Fitting a minibinder to lumazine synthase

How does a small helical protein cover oily side chains when charged ones sit right beside them? This site on 6,7-dimethyl-8-ribityllumazine synthase from Bacillus anthracis offers a phenylalanine and several isoleucines, bordered by lysines and glutamates that are costly to separate from water. All structures here were computed, so every effect on binding is a prediction, not a measurement.

Target sequence: MVFEGHLVGTGLKVGVVVGRFNEFITSKLLGGALDGLKRHGVEENDIDVAWVPGAFEIPLIAKKMANSGKYDAVITLGTVIRGATTHYDYVCNEVAKGVASLSLQTDIPVIFGVLTTETIEQAIERAGTKAGNKGYESAVAAIEMAHLSKHWA

Starting binder: QSWSDYSEQEKYQIKTFLTFLRFAAEAGDEEELEEDLDEFAKRIGDVGQFFKNYYEENGRDALLELLKSLR

Predicted structure:
């Protein structure tokens, strides 16, 4: 049997954690995520957004959201750019490992919507300009995973 | 305010805003361009307001040419 998550967000409750570092870029990611959730039927009152100082702080708050029992999925949004972020490789590794481990520790999908790029231009391309919006894509993934994971709840 | 007076964080933010403005202008997305200009002016007032006034006085194509010259 092939299992797939459908993309109807009606009734889902979604938590969003967004890093303030590179805020103009991350606000575009957030805008895309909120747009993606809304277009797929998630009610505005069923979405909670938490701002954290930077990508390094994302896993803690994502964990608290995922463990709260309030959400069907959690989206993490951030922007880490080489040269603009002190200790770039360290931050990328810790954020990716932290978010990935949350998915294994909880029954709640935790979506990795953090841009990790070599340049400002590359990040902006994926933040709602030339190459789509990673925030929007993360919202769609969150809806799909929320429904998919319910098959084995 | 001269360029040397901006912090490294402010300089980075200016570069980020200028890149967003260029992409929006290239795409012909004037609604996005105006939103980005408004935010730029809020965050880096002197610089952002300059580009906002330039757009309002000269239009998208002139702004795009200016932005290309600053790369």
């Amino acid at each position: 049997m092939v299992f797939e998550g459908h993309l109807v967000g009606t009734g889902l409750k979604v938590g969003v954690v967004v890093g303030r570092f590179n805020e103009f870029i991350t606000s575009k990611l957030l805008g895309g995520a909120l747009d993606g959730l809304k277009r797929h039927g998630v009610e505005e009152n069923d979405i909670d957004v938490a701002w954290v100082p930077g990508a390094f702080e994302i896993p803690l708050i994502a964990k608290k959201m995922a463990n709260s029992g309030k959400y069907d999925a959690v989206i993490t949004l951030g922007t880490v750019i080489r040269g603009a972020t002190t200790h770039y490789d360290y931050v990328c590794n810790e954020v990716a490992k932290g978010v990935a481990s949350l998915s294994l520790q909880t029954d709640i999908p935790v979506i990795f919507g953090v841009l990790t790029t070599e340049t400002i231009e590359q990040a902006i391309e994926r933040a709602g300009t030339k190459a789509g919006n990673k925030g929007y894509e993360s919202a769609v993934a969150a809806i799909e995973m929320a429904h998919l994971s319910k098959h084995w709840a | 305010q001269s360029w040397s007076d901006y912090s490294e964080q402010e300089k980075y933010q200016i570069k980020t805003f200028l890149t967003f403005l260029r992409f929006a202008a290239e795409a012909g997305d004037e609604e996005e361009l105006e939103e980005d200009l408004d935010e730029f002016a809020k965050r880096i007032g002197d610089v952002g307001q300059f580009f906002k006034n330039y757009y309002e006085e000269n239009g998208r194509d002139a702004l795009l040419e200016l932005l290309k010259s600053l790369r």

The 71-residue binder met the target through its first two helices. Each mutant was built on, and compared with, the best design so far, called the baseline. Edits always refer to the binder.

The first mutant was F20A+F50Y. In helix 1, F20 lay against target F24, I25, K28, I124 and T129, while F50 in helix 3 had no steady target partner. The pair was predicted to bind more weakly and was dropped. No reliable bound structure emerged, so lost packing from the ring at 20 was only a possible cause.

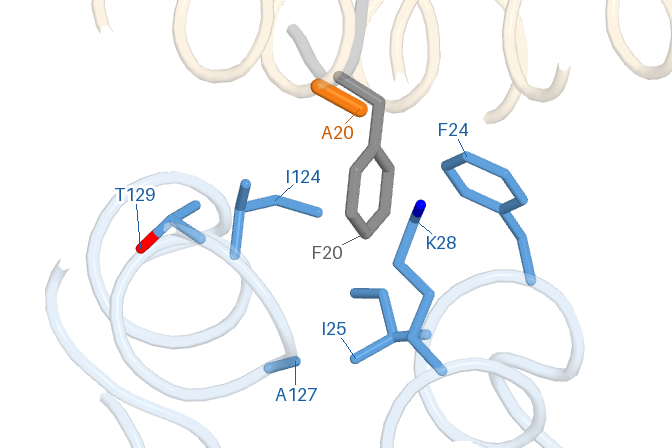
F20A beside target F24, I25, K28 and I124, with the old side chain gray, the new one orange and target residues blue. Dashes in these pictures mark polar contacts in a single prediction; the text counts only contacts that most of the models share.

T19F+E39M changed a helix 1 threonine touching target E121 and I124, and a helix 2 glutamate touching target F24. Predicted binding fell sharply. The mutant could not be placed with confidence, though a bulky ring at 19 may have crowded the interface.

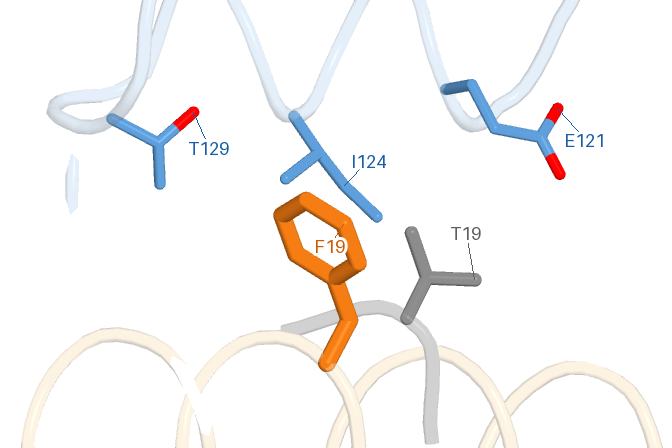
T19F near target E121, I124 and T129.

Y12Q+F23R replaced two rings in helix 1. Y12 hydrogen-bonded to target N22 and touched A84 and I120, while F23 covered target E121, I124, E125, T129 and K130. This mutant was predicted to bind far more weakly. Its placement was uncertain, but flexible polar side chains plausibly made poor substitutes for broad aromatic surfaces.

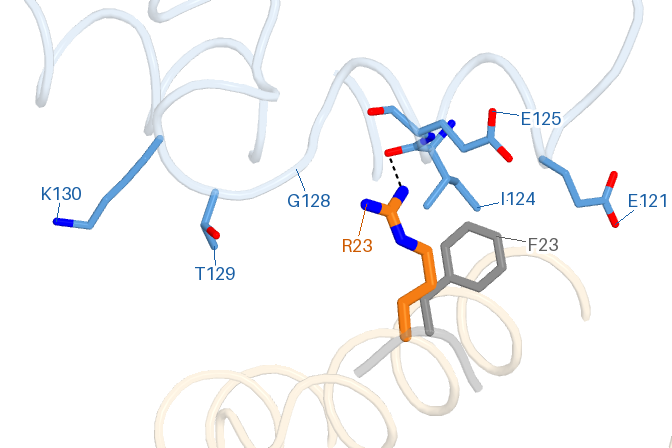
F23R among target E121, I124, E125 and K130.

R22H+E39Y altered the binder's salt bridge partner for target E121, along with the glutamate beside target F24. Together the edits were predicted to diminish binding. There was no dependable structure to inspect, although histidine, shorter and mostly neutral, would struggle to replace arginine's charge pairing.

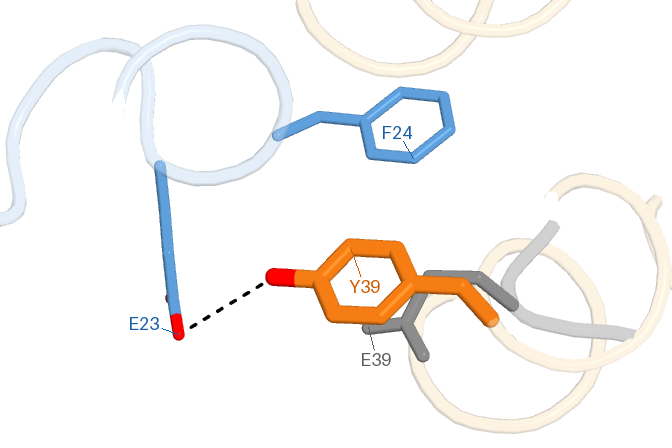
E39Y beside target E23 and F24.

R71K swapped the binder's last residue, which only grazed target E121. It probably weakened predicted binding, so the starting design remained the baseline. Lysine grazed the same glutamate, while binder Y12 shifted its hydrogen bonding from target N22 to the backbone of G83 and A84. Neither clearly explained the result.

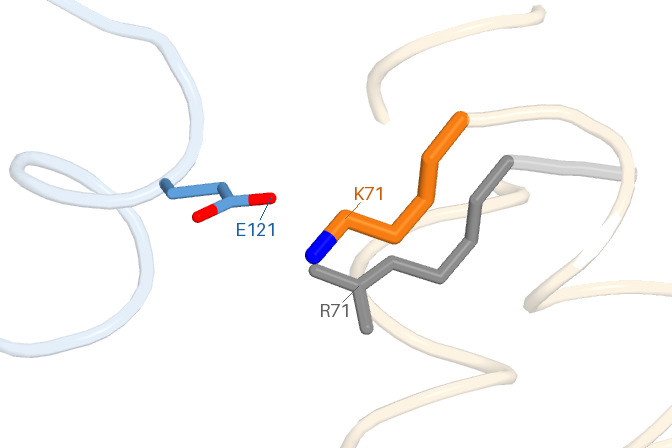
R71K near target E121.

Y12F+E39A removed the hydroxyl bonded to target N22 and trimmed the glutamate resting on target F24. The mutant was predicted to bind more tightly and became the baseline. F12 settled against target I81, A84 and I120, a nonpolar patch that likely suited a plain ring. A39 made no steady contact, but binder F40 and I44 now reached target F24. Either edit could have contributed.

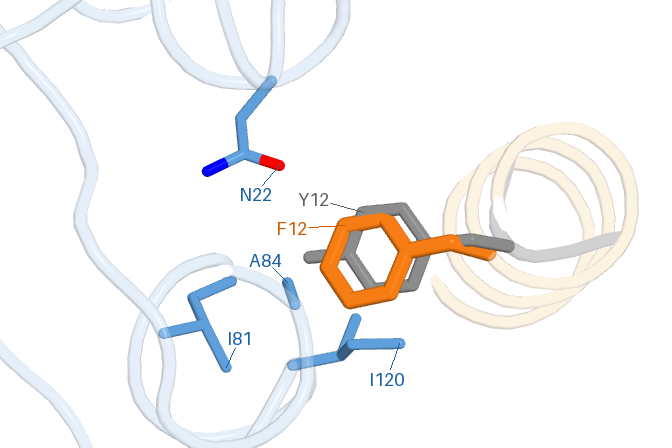
Y12F among target N22, I81, A84 and I120.

F23M+F40Q exchanged the ring spanning target I124 and its polar neighbors, plus a helix 2 ring touching target F24 and K28. A large loss of binding was predicted. M23 held only target E121 and I124, Q40 held only target F24, and binder E26 lost its salt bridge to target K130. Reduced coverage in both places may have added up.

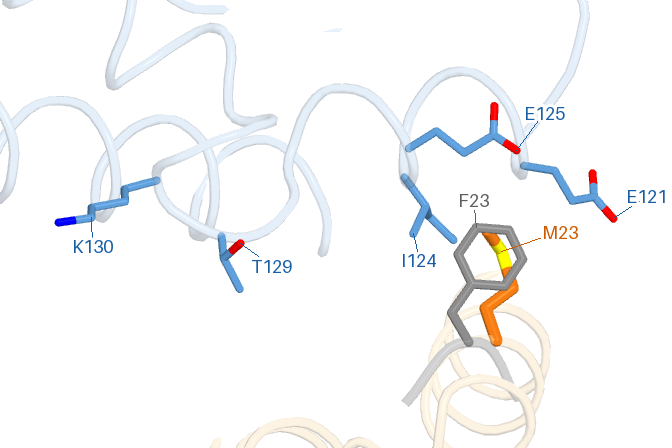
F23M facing target E121, I124, E125 and K130.

F20L+F23M paired the same methionine with an edit to the ring on target F24, I25, K28 and I124. This combination was predicted to bind more weakly. L20 let go of target F24 and I25, and M23 again covered less than phenylalanine had, suggesting that being hydrophobic was not enough.

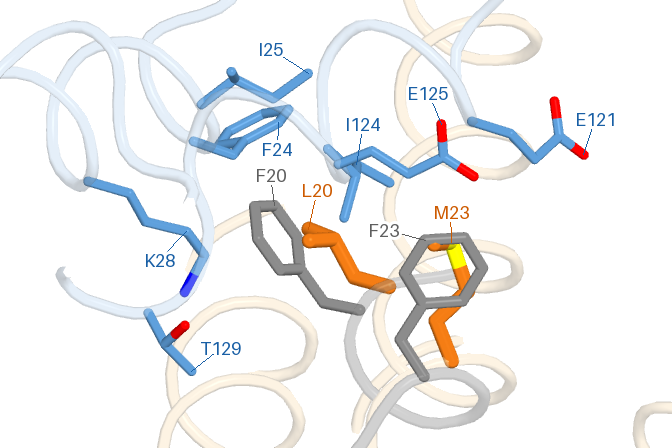
F20L and F23M with target F24, I25, K28, E121 and I124.

T16I changed a helix 1 threonine lying against target F24, I25 and I120. The edit was predicted to boost binding and was carried forward. I16 sat against target I25 and I120, where replacing a hydroxyl with hydrocarbon likely gave a better match. Binder Q13 gained a hydrogen bond to target N22, and binder Q9 reached target F21, although binder F40 and I44 lost their contacts.

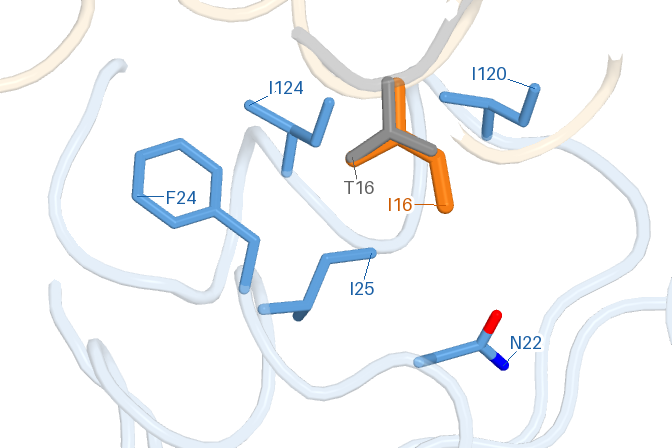
T16I beside target F24, I25 and I120.

In helix 2, E35I+A39M replaced a glutamate that brushed target K28 and an alanine that by now touched target F24. Predicted binding slipped slightly. The new side chains found no new partners, and binder Q9 and F12 each lost a contact, so the extra hydrophobic bulk apparently bought nothing.

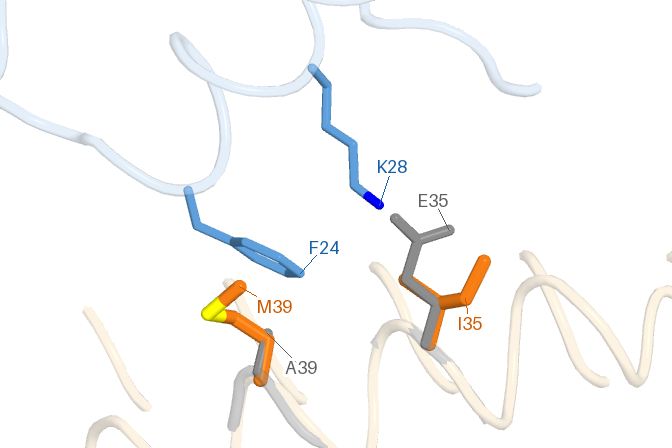
E35I and A39M near target F24 and K28.

F17I+R71Y altered a helix 1 ring on target F24 and the terminal arginine, which in this baseline formed a salt bridge with target E121. Binding was predicted to stay about the same, and the baseline stood. I17 still touched target F24, while Y71 had no lasting partner. Neither the ring at 17 nor that bridge seemed essential.

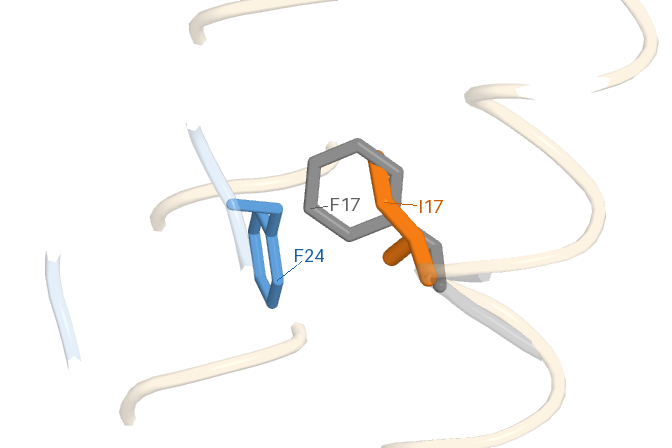
F17I against target F24.

L63V shortened a helix 4 residue with no regular target contact. Predicted binding was essentially unchanged, and the edit was not kept. Valine also stayed clear of the target, presumably too distant to matter.

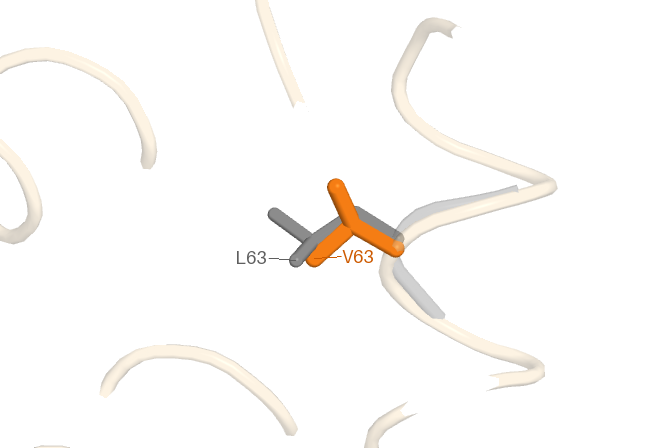
L63V, with no target residue close enough to draw.

F20S+F23Y revisited the two helix 1 rings that shared target I124 and T129. The mutant was predicted to bind about as tightly as the baseline, which stayed in place. S20 touched only target F24, while Y23 kept target E121, I124 and E125 and added a hydrogen bond to E125. That bond may have offset the lost packing.

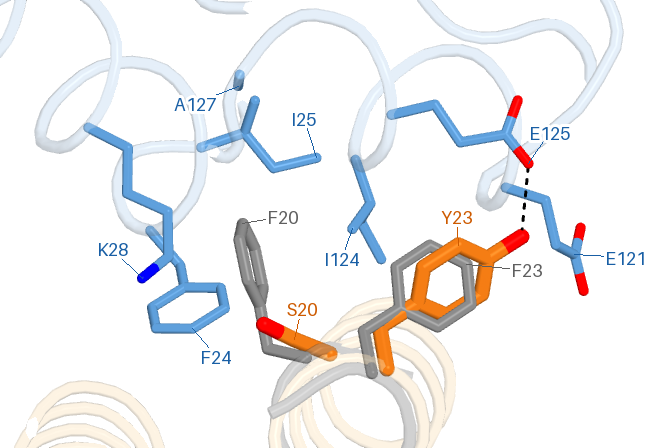
F20S and F23Y with target F24, E121, I124 and E125.

F23Q+D36V replaced the ring over target I124 and a helix 2 aspartate that touched target F24 and paired with target K28. The edits were predicted to diminish binding greatly. Q23 only skimmed the surface, and V36 kept target F24 but could not form a salt bridge. Binder E35 took over the pairing with target K28, apparently too little to make up for the losses.

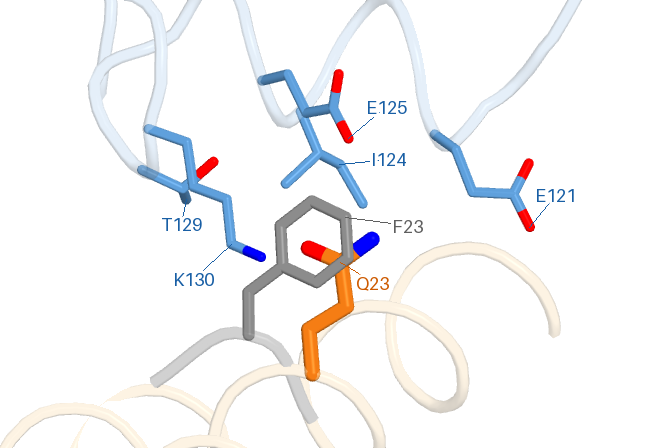
F23Q near target E121, I124 and T129.

F12Y+F17M restored the hydroxyl to the ring on target I81, G83, A84 and I120, and replaced a ring on target F24. Weaker binding was predicted. M17 retained its contact, but Y12 left target I81 and G83 and bonded to N22, which lost its bond to binder Q13. This fit a preference for phenylalanine at 12, though that edit was never tested alone.

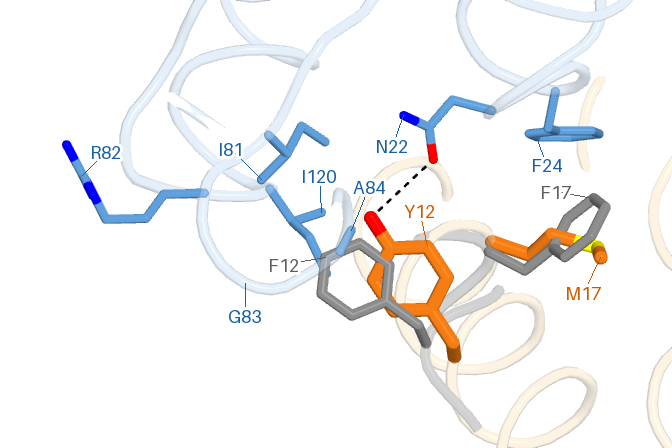
F12Y and F17M among target N22, F24, I81, A84 and I120.

F20A+F23Y cut back the ring on target F24, I25, K28, I124 and T129, and added a hydroxyl to the ring beside target E125. It was predicted to bind slightly more tightly and became the baseline. A20 touched only target F24, which binder I16 now also reached. Y23 hydrogen-bonded to target E125 and kept contact with K130, although binder E26 lost its bridge to that lysine. Since F20A had fared worse alongside F50Y, its effect likely depended on the accompanying edit.

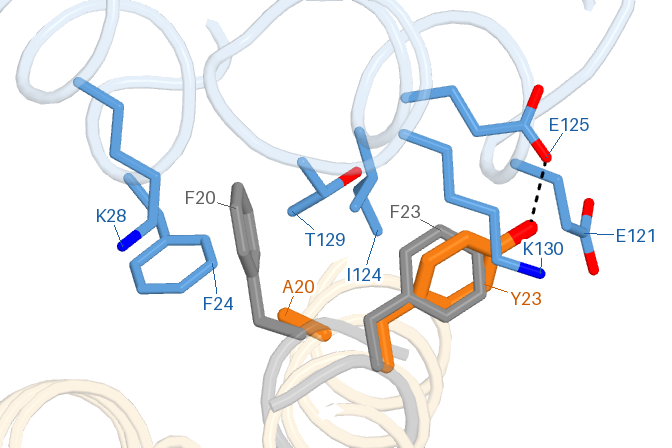
F20A and F23Y with target F24, I124, E125 and K130.

Q1M+S2N changed the binder's first two residues, neither in steady contact with the target. The prediction showed no appreciable change in binding, and the edits were left out. Both new residues also stayed free of the target, a likely reason, and a salt bridge from binder R43 to target E23 brought no evident gain.

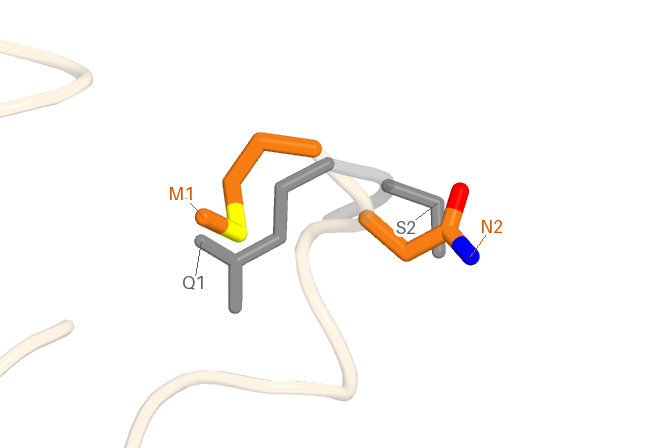
Q1M and S2N, with no target residue near enough to show.

The best design overall carried Y12F+T16I+F20A+F23Y+E39A. It was predicted to bind far more tightly than the start, with moderate confidence in the modeled interface.

Final binder: QSWSDYSEQEKFQIKIFLTALRYAAEAGDEEELEEDLDAFAKRIGDVGQFFKNYYEENGRDALLELLKSLR

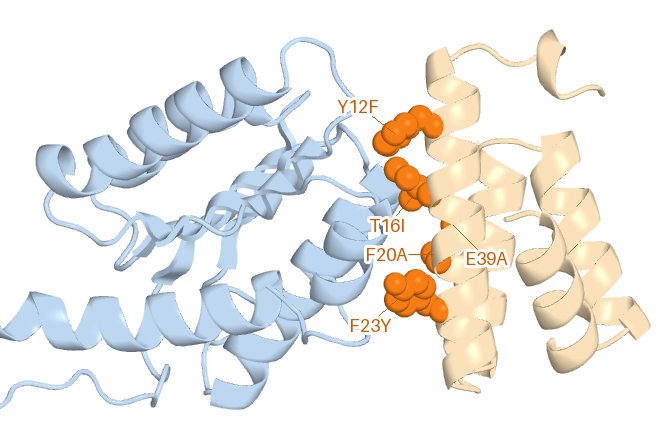
The final complex, with the target pale blue, the binder pale orange and side chains that differ from the start as orange spheres.

The predictions favored an interface carried by binder helix 1: phenylalanine at 12 against target I81, A84 and I120, isoleucine at 16 against target I25 and I120, and an aromatic ring at 23 across target I124, with tyrosine able to hydrogen-bond to target E125. Only the gain from T16I was isolated. Position 20 could be small when 23 was tyrosine, and alanine sufficed at 39. Around this core, the best design kept binder R22 paired with target E121, and binder E32 and D36 with target K28.

The predictions disfavored mutants that removed the ring at 23, put a bulky residue at 19 or 39, or gave up the charge at 22 or 36, though each of those edits came with a companion. Overall, they favored well-fitted hydrocarbon over the target's oily center, with hydrogen bonds and opposite charges along its rim.